The target is a PRC-barrel domain-containing protein from unclassified Candidatus Saccharibacteria, and the sequence used here may be a single domain of it.

Target sequence: MLLRSSQLINLPVMSLQTGEEIASSAKLVINPDNMRIVALELGGDKLDEHPSFLRIEDIRELGNIGFIVDSSEEFVGLEDVISLKNIQEKKFQPVDMRVIDEQKHKLGKIYDTIFSTDNFIIEQICVKRPLFQSLGDTELIIHRDQIVDIKEKEIIVRSTAIKSRQKANREVQQKQQIANPFSKPQPSPQPESSTATE

The binder is a helical minibinder of 82 residues.

Starting sequence: MKELIKEVIKEKMEAFKPFAKKFIGSKDVDLKKLWNLIKEYAKEKVAEELGSDEEIEKEVDKAFDETYDEVYEEVLKKRKKQ

The predicted pose of the binder on its target:
Amino acid sequence: MLLRSSQLINLPVMSLQTGEEIASSAKLVINPDNMRIVALELGGDKLDEHPSFLRIEDIRELGNIGFIVDSSEEFVGLEDVISLKNIQEKKFQPVDMRVIDEQKHKLGKIYDTIFSTDNFIIEQICVKRPLFQSLGDTELIIHRDQIVDIKEKEIIVRSTAIKSRQKANREVQQKQQIANPFSKPQPSPQPESSTATE
Amino acid sequence: MKELIKEVIKEKMEAFKPFAKKFIGSKDVDLKKLWNLIKEYAKEKVAEELGSDEEIEKEVDKAFDETYDEVYEEVLKKRKKQ
């Protein structure tokens, strides 16, 4: 299932241990090498440490009530996970990055991304075109297969990326839908918590 | 011994009822998923206290399944008051 990455921000993080909201999602941590959302940077007054992170693999469930975890003991700091520290230090944030084609035509700026709930990989980037250069459409959806290179402040896409923008945009579900059979990569002997028909 | 098991199960179940009720604005399908997730977490915590055993897991399943309708009805009542 595809969701907008902006739907992952400002969600409560709920503890199964206490039944309480113990944090909220503040920012995404995205690995630019594979476009995978690997963690959430957390906010909230109840955190023992700043910054604190929730790794995608430590989420039991992503539902309409937010992220469900066992307890705040699942939260990590940068000192706990070197690979997360290395990714966070790159400060990769695709929103507001410029998008250009191989011929250096400006296509716009990224305003959101679209990821798969199966693997938390960003499949598409949502680009807002300059208003005065629009030919009737102000938004462009570009599949990650069209990305040629990712630089510090810009993403280079194939010159053919424009052809599919309208179809991809209409097919993206913008409403939050909870169909998450495998939000955590934990070994579970009970697949019933990951119903396939929802 | 078996009464102790039931008391531990009830303690865990009662701790999670308020958690489920907070989401009265959610669609009913999500409440059943949430209840099953809480049930599986409760099995893990009961096993940490009392050891892993098939009869203990069956008692947890029974307690949570029997309570689901009660929690669901309390969620519906809370929605009417708002």

The site on the target combines strands and loops. The strands supply hydrophobic Met14 and Ile68 and charged Arg60 and Glu61, while the loops supply the stretch from Leu16 to Glu21, along with Asn64, Ile65 and Asp70.

All structures and binding effects described here are computed, and none is measured. Each variant makes replacements in the template, the best binder so far. The first template is the starting design, which the model cannot place reliably on the target.

## Variant 1

What happens with methionine in place of Asp30 and glutamine in place of Lys43?

Prediction: The pair is expected to weaken binding. It removes charges from a binder loop and helix 2, but the binder still has no dependable position on the target, so contacts cannot explain the result.

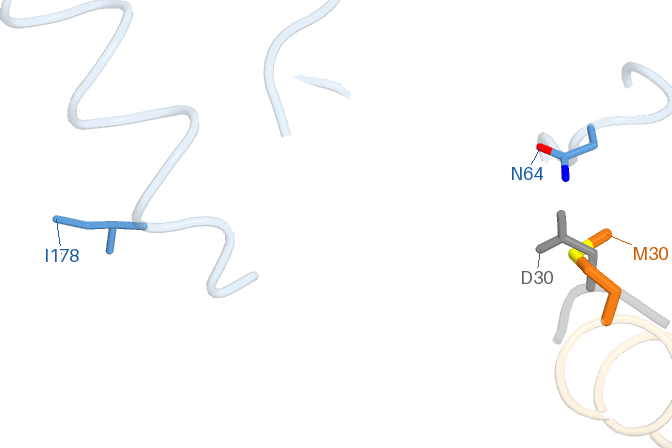
Methionine (orange) in place of Asp30 (gray), with target Asn64 and Ile178 in blue. These views use one predicted model apiece and draw its polar contacts as dashes; the description keeps to bonds found in a majority of the models.

## Variant 2

How does the binder fare with leucine in place of Phe23 and isoleucine in place of Glu44?

Prediction: It is less likely to bind, by the model. Helix 1 loses an aromatic ring and helix 2 a charge, but the docking remains too uncertain to suggest a cause. The starting design stays the template.

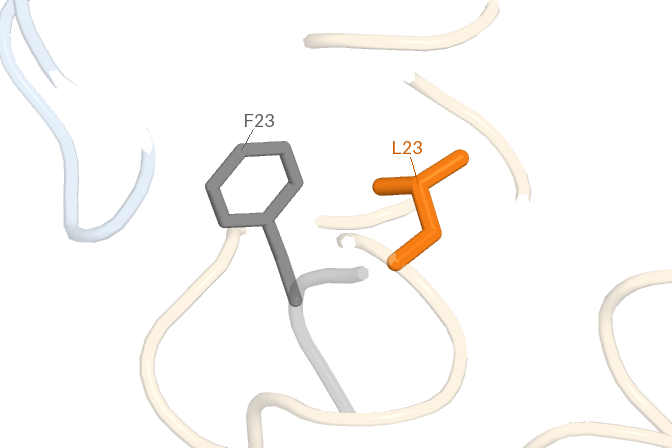
Leucine in place of Phe23, with the old binder laid onto the new pose and no target residue near enough to draw.

## Variant 3

What follows from lysine in place of Pro18 and isoleucine in place of Leu34?

Prediction: Modelled binding improves greatly, and both replacements are carried forward. The binder now has a defined position. In helix 1, Lys18 lies against target Gly19 and Glu20, forming a salt bridge with the latter, while Ile34 in helix 2 grazes target Ile65 and Ile68. Exchanging a helix-disrupting proline for a complementary charge plausibly helps, though neither replacement is tested alone.

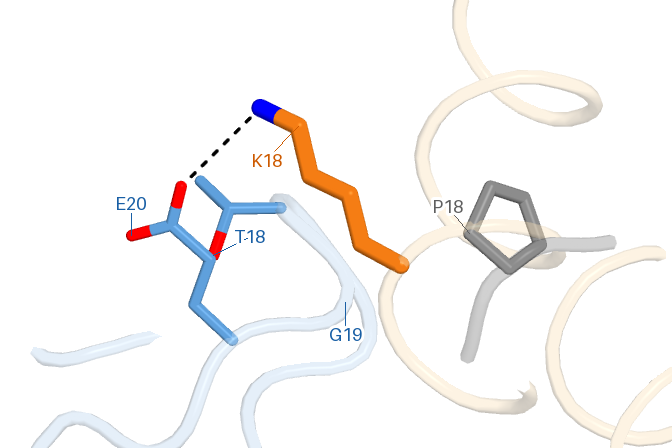
Lysine in place of Pro18, with target Thr18, Gly19 and Glu20.

## Variant 4

What does glycine in place of Ala15 do?

Prediction: It destabilizes the modelled complex and is dropped. Ala15 in helix 1 rests on target Thr18, whereas glycine only skims that loop. The binder shifts and finds other contacts, but its Lys18 loses its packing and its Phe19 loses a backbone hydrogen bond to target Gly19. The alanine methyl group may help seat the helix.

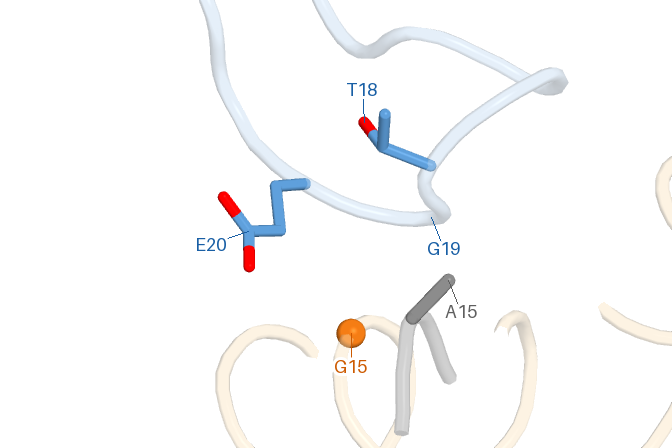
Glycine in place of Ala15, overlaid on the new pose, with target Thr18, Gly19 and Glu20.

## Variant 5

What is the effect of methionine in place of Asp28?

Prediction: This replacement is predicted to strengthen binding, and it joins the template. The binder loop keeps its backbone hydrogen bond to target Asn64, and methionine also packs against that residue. The extra surface covered by the longer side chain may account for the gain.

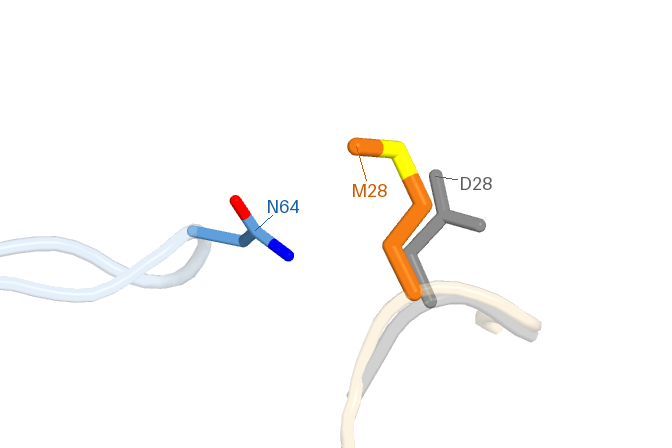
Methionine in place of Asp28, with target Asn64.

## Variant 6

How does the complex respond to phenylalanine in place of Ile38?

Prediction: The complex is computed to be more stable, so Phe38 is kept. From helix 2, isoleucine hardly reaches target Leu16, while the ring packs against both target Leu16 and Gly19. This fuller hydrophobic contact seems to outweigh a shift that takes binder Lys22 off target Met14 and binder Leu37 off target Leu16.

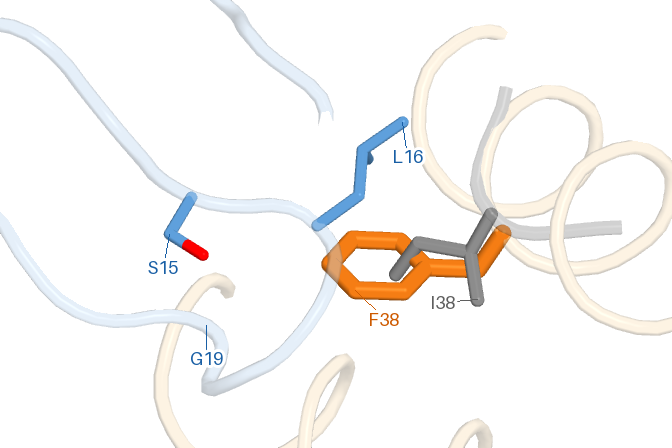
Phenylalanine in place of Ile38, with target Ser15, Leu16 and Gly19.

## Variant 7

What about glutamine in place of Phe23 and methionine in place of Phe38?

Prediction: Together they are expected to impair binding severely. Gln23 still meets target Ile65, although a polar amide is a poorer match for it, and Met38 reaches target Leu16 but not Gly19. As the binder moves, its Phe19 loses the hydrogen bond to target Gly19 and contact with target Ile68. The loss of either ring could be responsible.

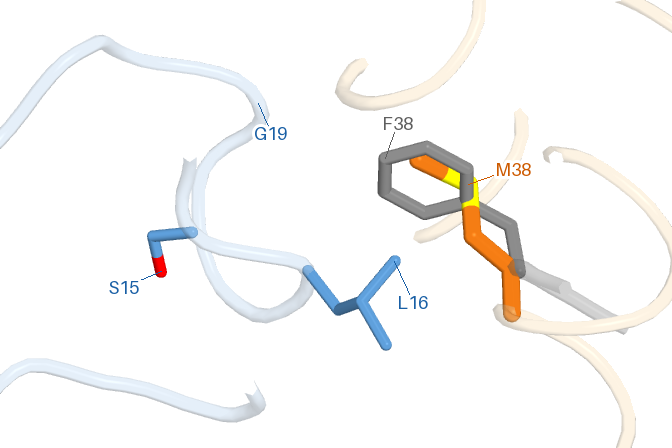
Methionine in place of Phe38, with target Ser15, Leu16 and Gly19.

## Variant 8

What comes of asparagine in place of Lys18, methionine in place of Lys22, and histidine in place of both Val29 and Phe38?

Prediction: By the model, this variant is far less likely to bind. The lysines' salt bridges to target Glu20 and Glu21 vanish, His29 leaves target Ile65, and His38 misses target Gly19. Asn18 bonds to the backbone of target Thr18 and Met22 covers target Met14 and Ile65, but these and other gains apparently fail to compensate.

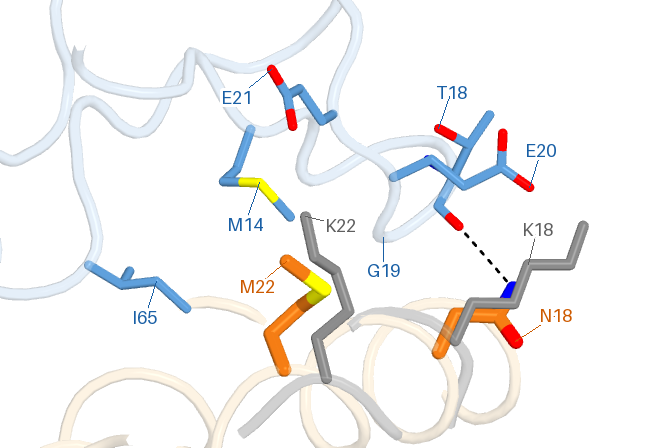
Asparagine in place of Lys18 and methionine in place of Lys22, with target Met14, Thr18, Glu20, Glu21 and Ile65.

## Variant 9

What happens with serine in place of Lys18, arginine in place of Lys33, and alanine in place of both Val29 and Phe38?

Prediction: Computed binding weakens sharply. Arg33 preserves the salt bridge to target Glu61, but Ser18 loses the one to target Glu20, Ala29 falls away from target Ile65, and Ala38 only brushes target Leu16. The binder shifts, and its Phe19 loses the backbone hydrogen bond. The shortened side chains probably cover too little of the site.

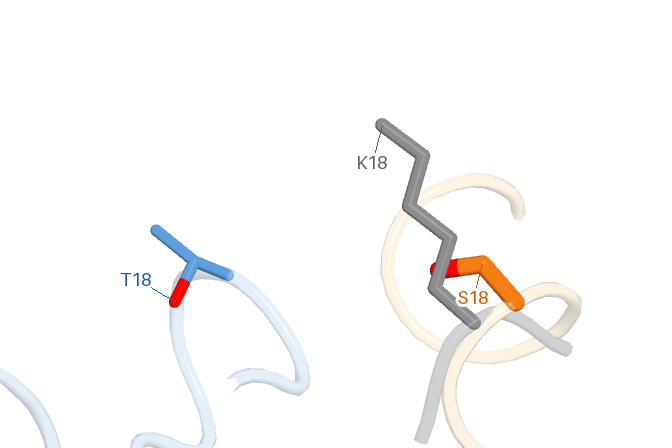
Serine in place of Lys18, overlaid on the new pose, with target Thr18.

## Variant 10

What does alanine in place of Phe19 do?

Prediction: It is predicted to destabilize the complex greatly. From helix 1, Phe19 contacts target Met14, Gly19, Ile65 and Ile68. Alanine retains the packing and backbone hydrogen bond with target Gly19 but loses the hydrophobic partners, and the binder shifts. As the only replacement, it points to this side chain as an anchor.

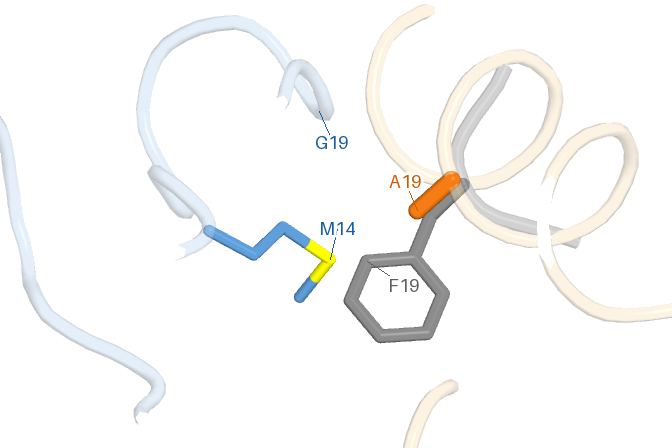
Alanine in place of Phe19, overlaid on the new pose, with target Met14 and Gly19.

## Variant 11

How do valine in place of Ala15 and aspartate in place of Glu44 perform?

Prediction: They strongly impair modelled binding. Val15 still sits on target Thr18, and Asp44 still pairs with target Arg60 near the like charge of target Asp70. The binder moves, losing the salt bridge from its Lys22 to target Glu21 while its Leu37 gains target Leu16. These contacts explain little of so large a drop, though both new residues suit helices less well.

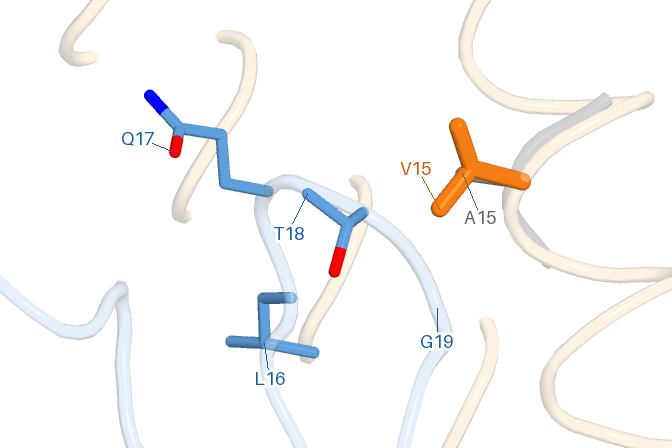
Valine in place of Ala15, overlaid on the new pose, with target Leu16 through Gly19.

## Variant 12

What results from asparagine in place of Lys18, methionine in place of Lys22, isoleucine in place of Leu37 and tryptophan in place of Phe38?

Prediction: Binding becomes much less likely, by the model, and variant 6 remains the template. The binder can no longer be placed reliably, so its new contacts are unknown. Removing the partners of target Glu20 and Glu21 may contribute, as may reshaping helix 2 where it met target Leu16, Gly19 and Glu61.

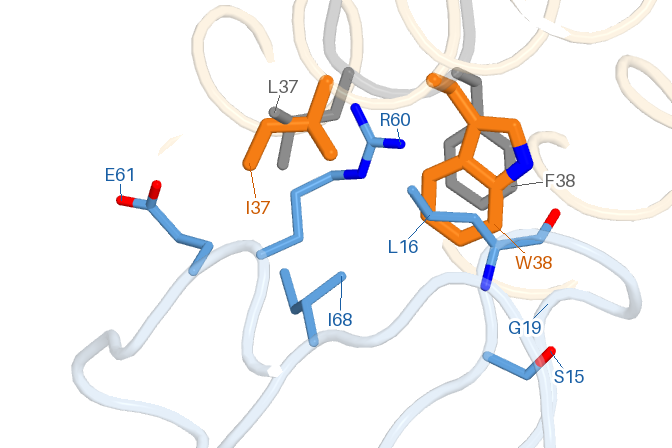
Isoleucine in place of Leu37 and tryptophan in place of Phe38, laid onto the earlier pose, with target Leu16, Gly19, Arg60, Glu61 and Ile68.

## Variant 13

What about glutamine in place of Lys12, aspartate in place of Met28, phenylalanine in place of Leu31 and lysine in place of Glu70?

Prediction: The set is expected to improve binding and becomes the template. In helix 1, Gln12 hydrogen-bonds to the backbone of target Gln17, a residue the lysine only grazed. Restored Asp28 lacks the bond to target Asn64, and positions 31 and 70 make no lasting target contact before or after. Binder Lys22 and Leu37 regain target Met14 and Leu16 respectively, while binder Val29 leaves target Ile65. The new hydrogen bond may help, but its share cannot be separated.

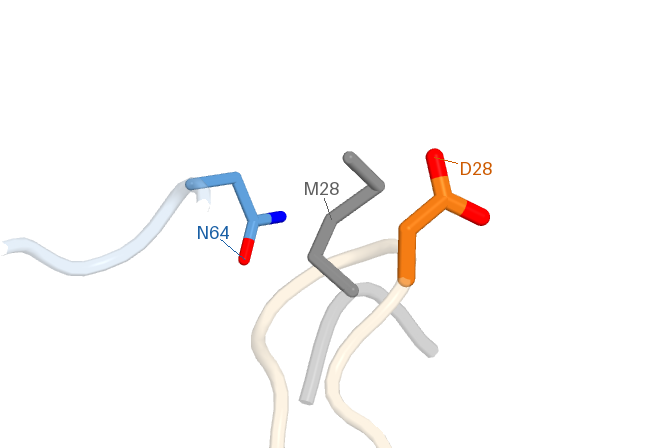
Aspartate in place of Met28, with target Asn64.

## Variant 14

How does the binder fare with leucine in place of Phe19 and lysine in place of Ile34?

Prediction: Computed binding is about unchanged, and the template stands. Leu19 keeps the phenylalanine's contacts except target Ile68. Lys34 lies along target Ile65 and Ile68 and adds a salt bridge to target Glu61. A loss at one position may offset a gain at the other, or both may be neutral.

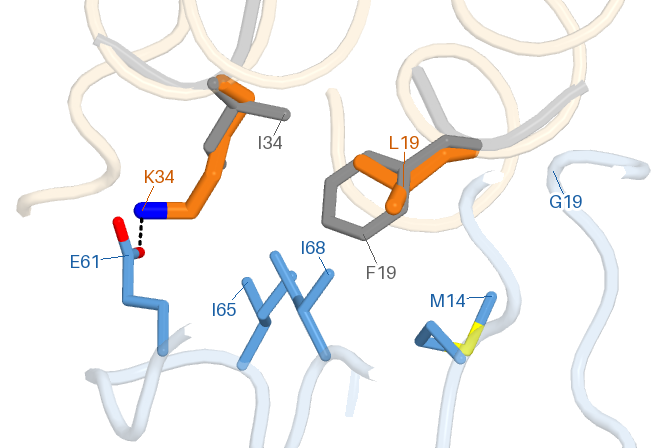
Leucine in place of Phe19 and lysine in place of Ile34, overlaid on the new pose, with target Met14, Gly19, Glu61, Ile65 and Ile68.

## Variant 15

What is the effect of arginine in place of Phe38?

Prediction: It is predicted to weaken binding greatly. Arginine touches target Leu16 and hydrogen-bonds to its backbone, but gives up target Gly19. Binder Phe19 also loses target Ile68, and binder Leu37 loses target Leu16. A flexible, charged chain appears to be a poor substitute for the ring in this hydrophobic cluster.

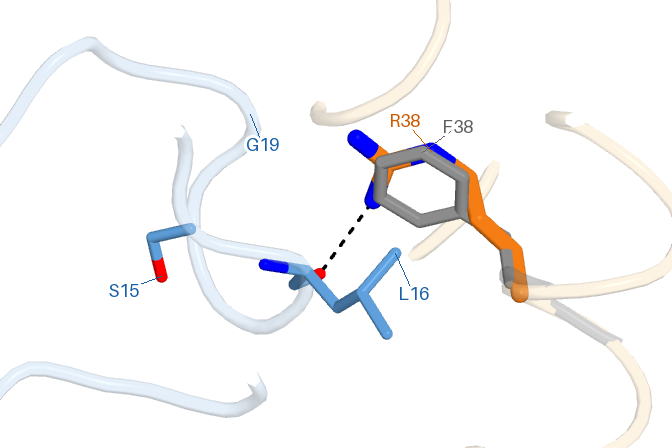
Arginine in place of Phe38, overlaid on the new pose, with target Ser15, Leu16 and Gly19.

## Variant 16

What follows from tyrosine in place of Phe19 and alanine in place of Leu37?

Prediction: The pair destabilizes the modelled complex. Tyr19 holds target Met14 and Gly19 but loses target Ile65 and Ile68, perhaps because its hydroxyl suits them poorly. Leu37 spans target Leu16, Arg60, Glu61 and Ile68, whereas alanine just grazes the first. Either loss of packing could explain the result.

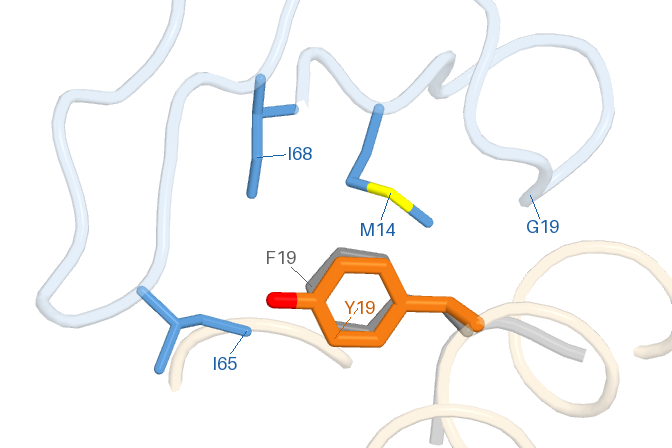
Tyrosine in place of Phe19, with target Met14, Gly19, Ile65 and Ile68.

## Variant 17

What does phenylalanine in place of Gln12 do?

Prediction: It is expected to impair binding. The ring settles against target Leu16 but cannot make glutamine's hydrogen bond to the backbone of target Gln17. Here the polar contact seems to be worth more than added hydrophobic surface.

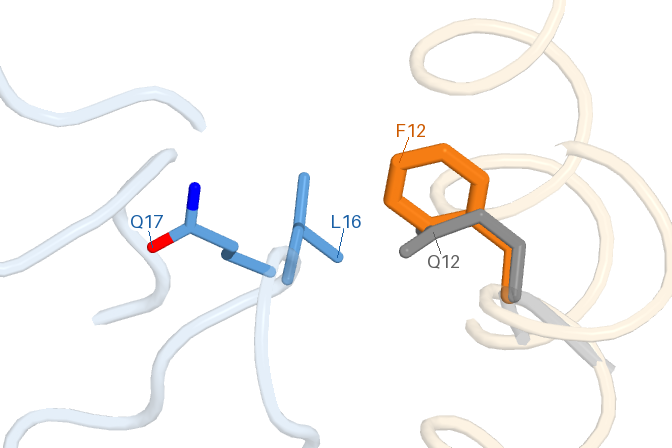
Phenylalanine in place of Gln12, with target Leu16 and Gln17.

## Variant 18

What comes of asparagine in place of Gln12, arginine in place of Lys18, leucine in place of Phe23 and glutamine in place of Glu44?

Prediction: The model finds this variant less likely to bind. The shorter Asn12 misses the bond to target Gln17, Arg18 trades the salt bridge with target Glu20 for a bond to the backbone of target Thr18, and Leu23 loses target Met14. Gln44 hydrogen-bonds to target Arg60 and Asp70, removing a repulsion but also a salt bridge. The bridge from binder Lys22 to target Glu21 goes too, so no single cause stands out.

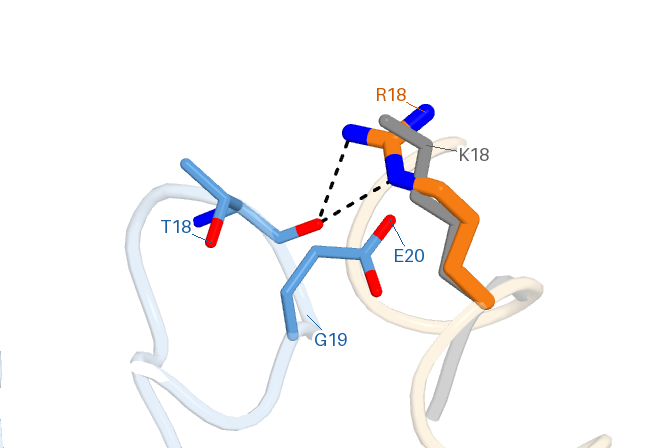
Arginine in place of Lys18, overlaid on the new pose, with target Thr18, Gly19 and Glu20.

## What this target favors

The best design is variant 13, with a confidently modelled interface and far stronger predicted binding than the start. It differs from the start by Gln12, Lys18, Phe31, Ile34, Phe38 and Lys70.

Final sequence: MKELIKEVIKEQMEAFKKFAKKFIGSKDVDFKKIWNLFKEYAKEKVAEELGSDEEIEKEVDKAFDETYDKVYEEVLKKRKKQ

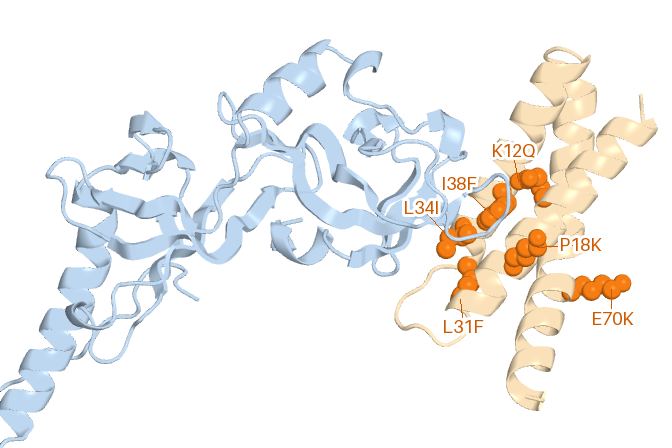
The final complex, with the target pale blue, the binder pale orange and side chains that differ from the start as orange spheres.

The predictions favor a hydrophobic face on binder helices 1 and 2 that covers target Met14, Leu16, Gly19, Ile65 and Ile68. Binder Phe19 and Phe38 have the clearest support, since each is tested alone, although leucine at 19 is tolerated alongside Lys34. Binder Phe23, Ile34, Leu37 and the untested Tyr41 complete the face.

Around it, they favor a hydrogen-bonding glutamine at binder position 12, a small, helix-friendly alanine at 15, and complementary charges. Binder Lys18, Lys22 and Lys33 pair with target Glu20, Glu21 and Glu61, and binder Glu44 with target Arg60, though these positions are only varied in combinations.

They disfavor alanine at binder position 19, arginine at 38, glycine at 15 and phenylalanine at 12. Every variant that gives up Phe38 or Lys18 also has weaker predicted binding, even when it gains new contacts elsewhere.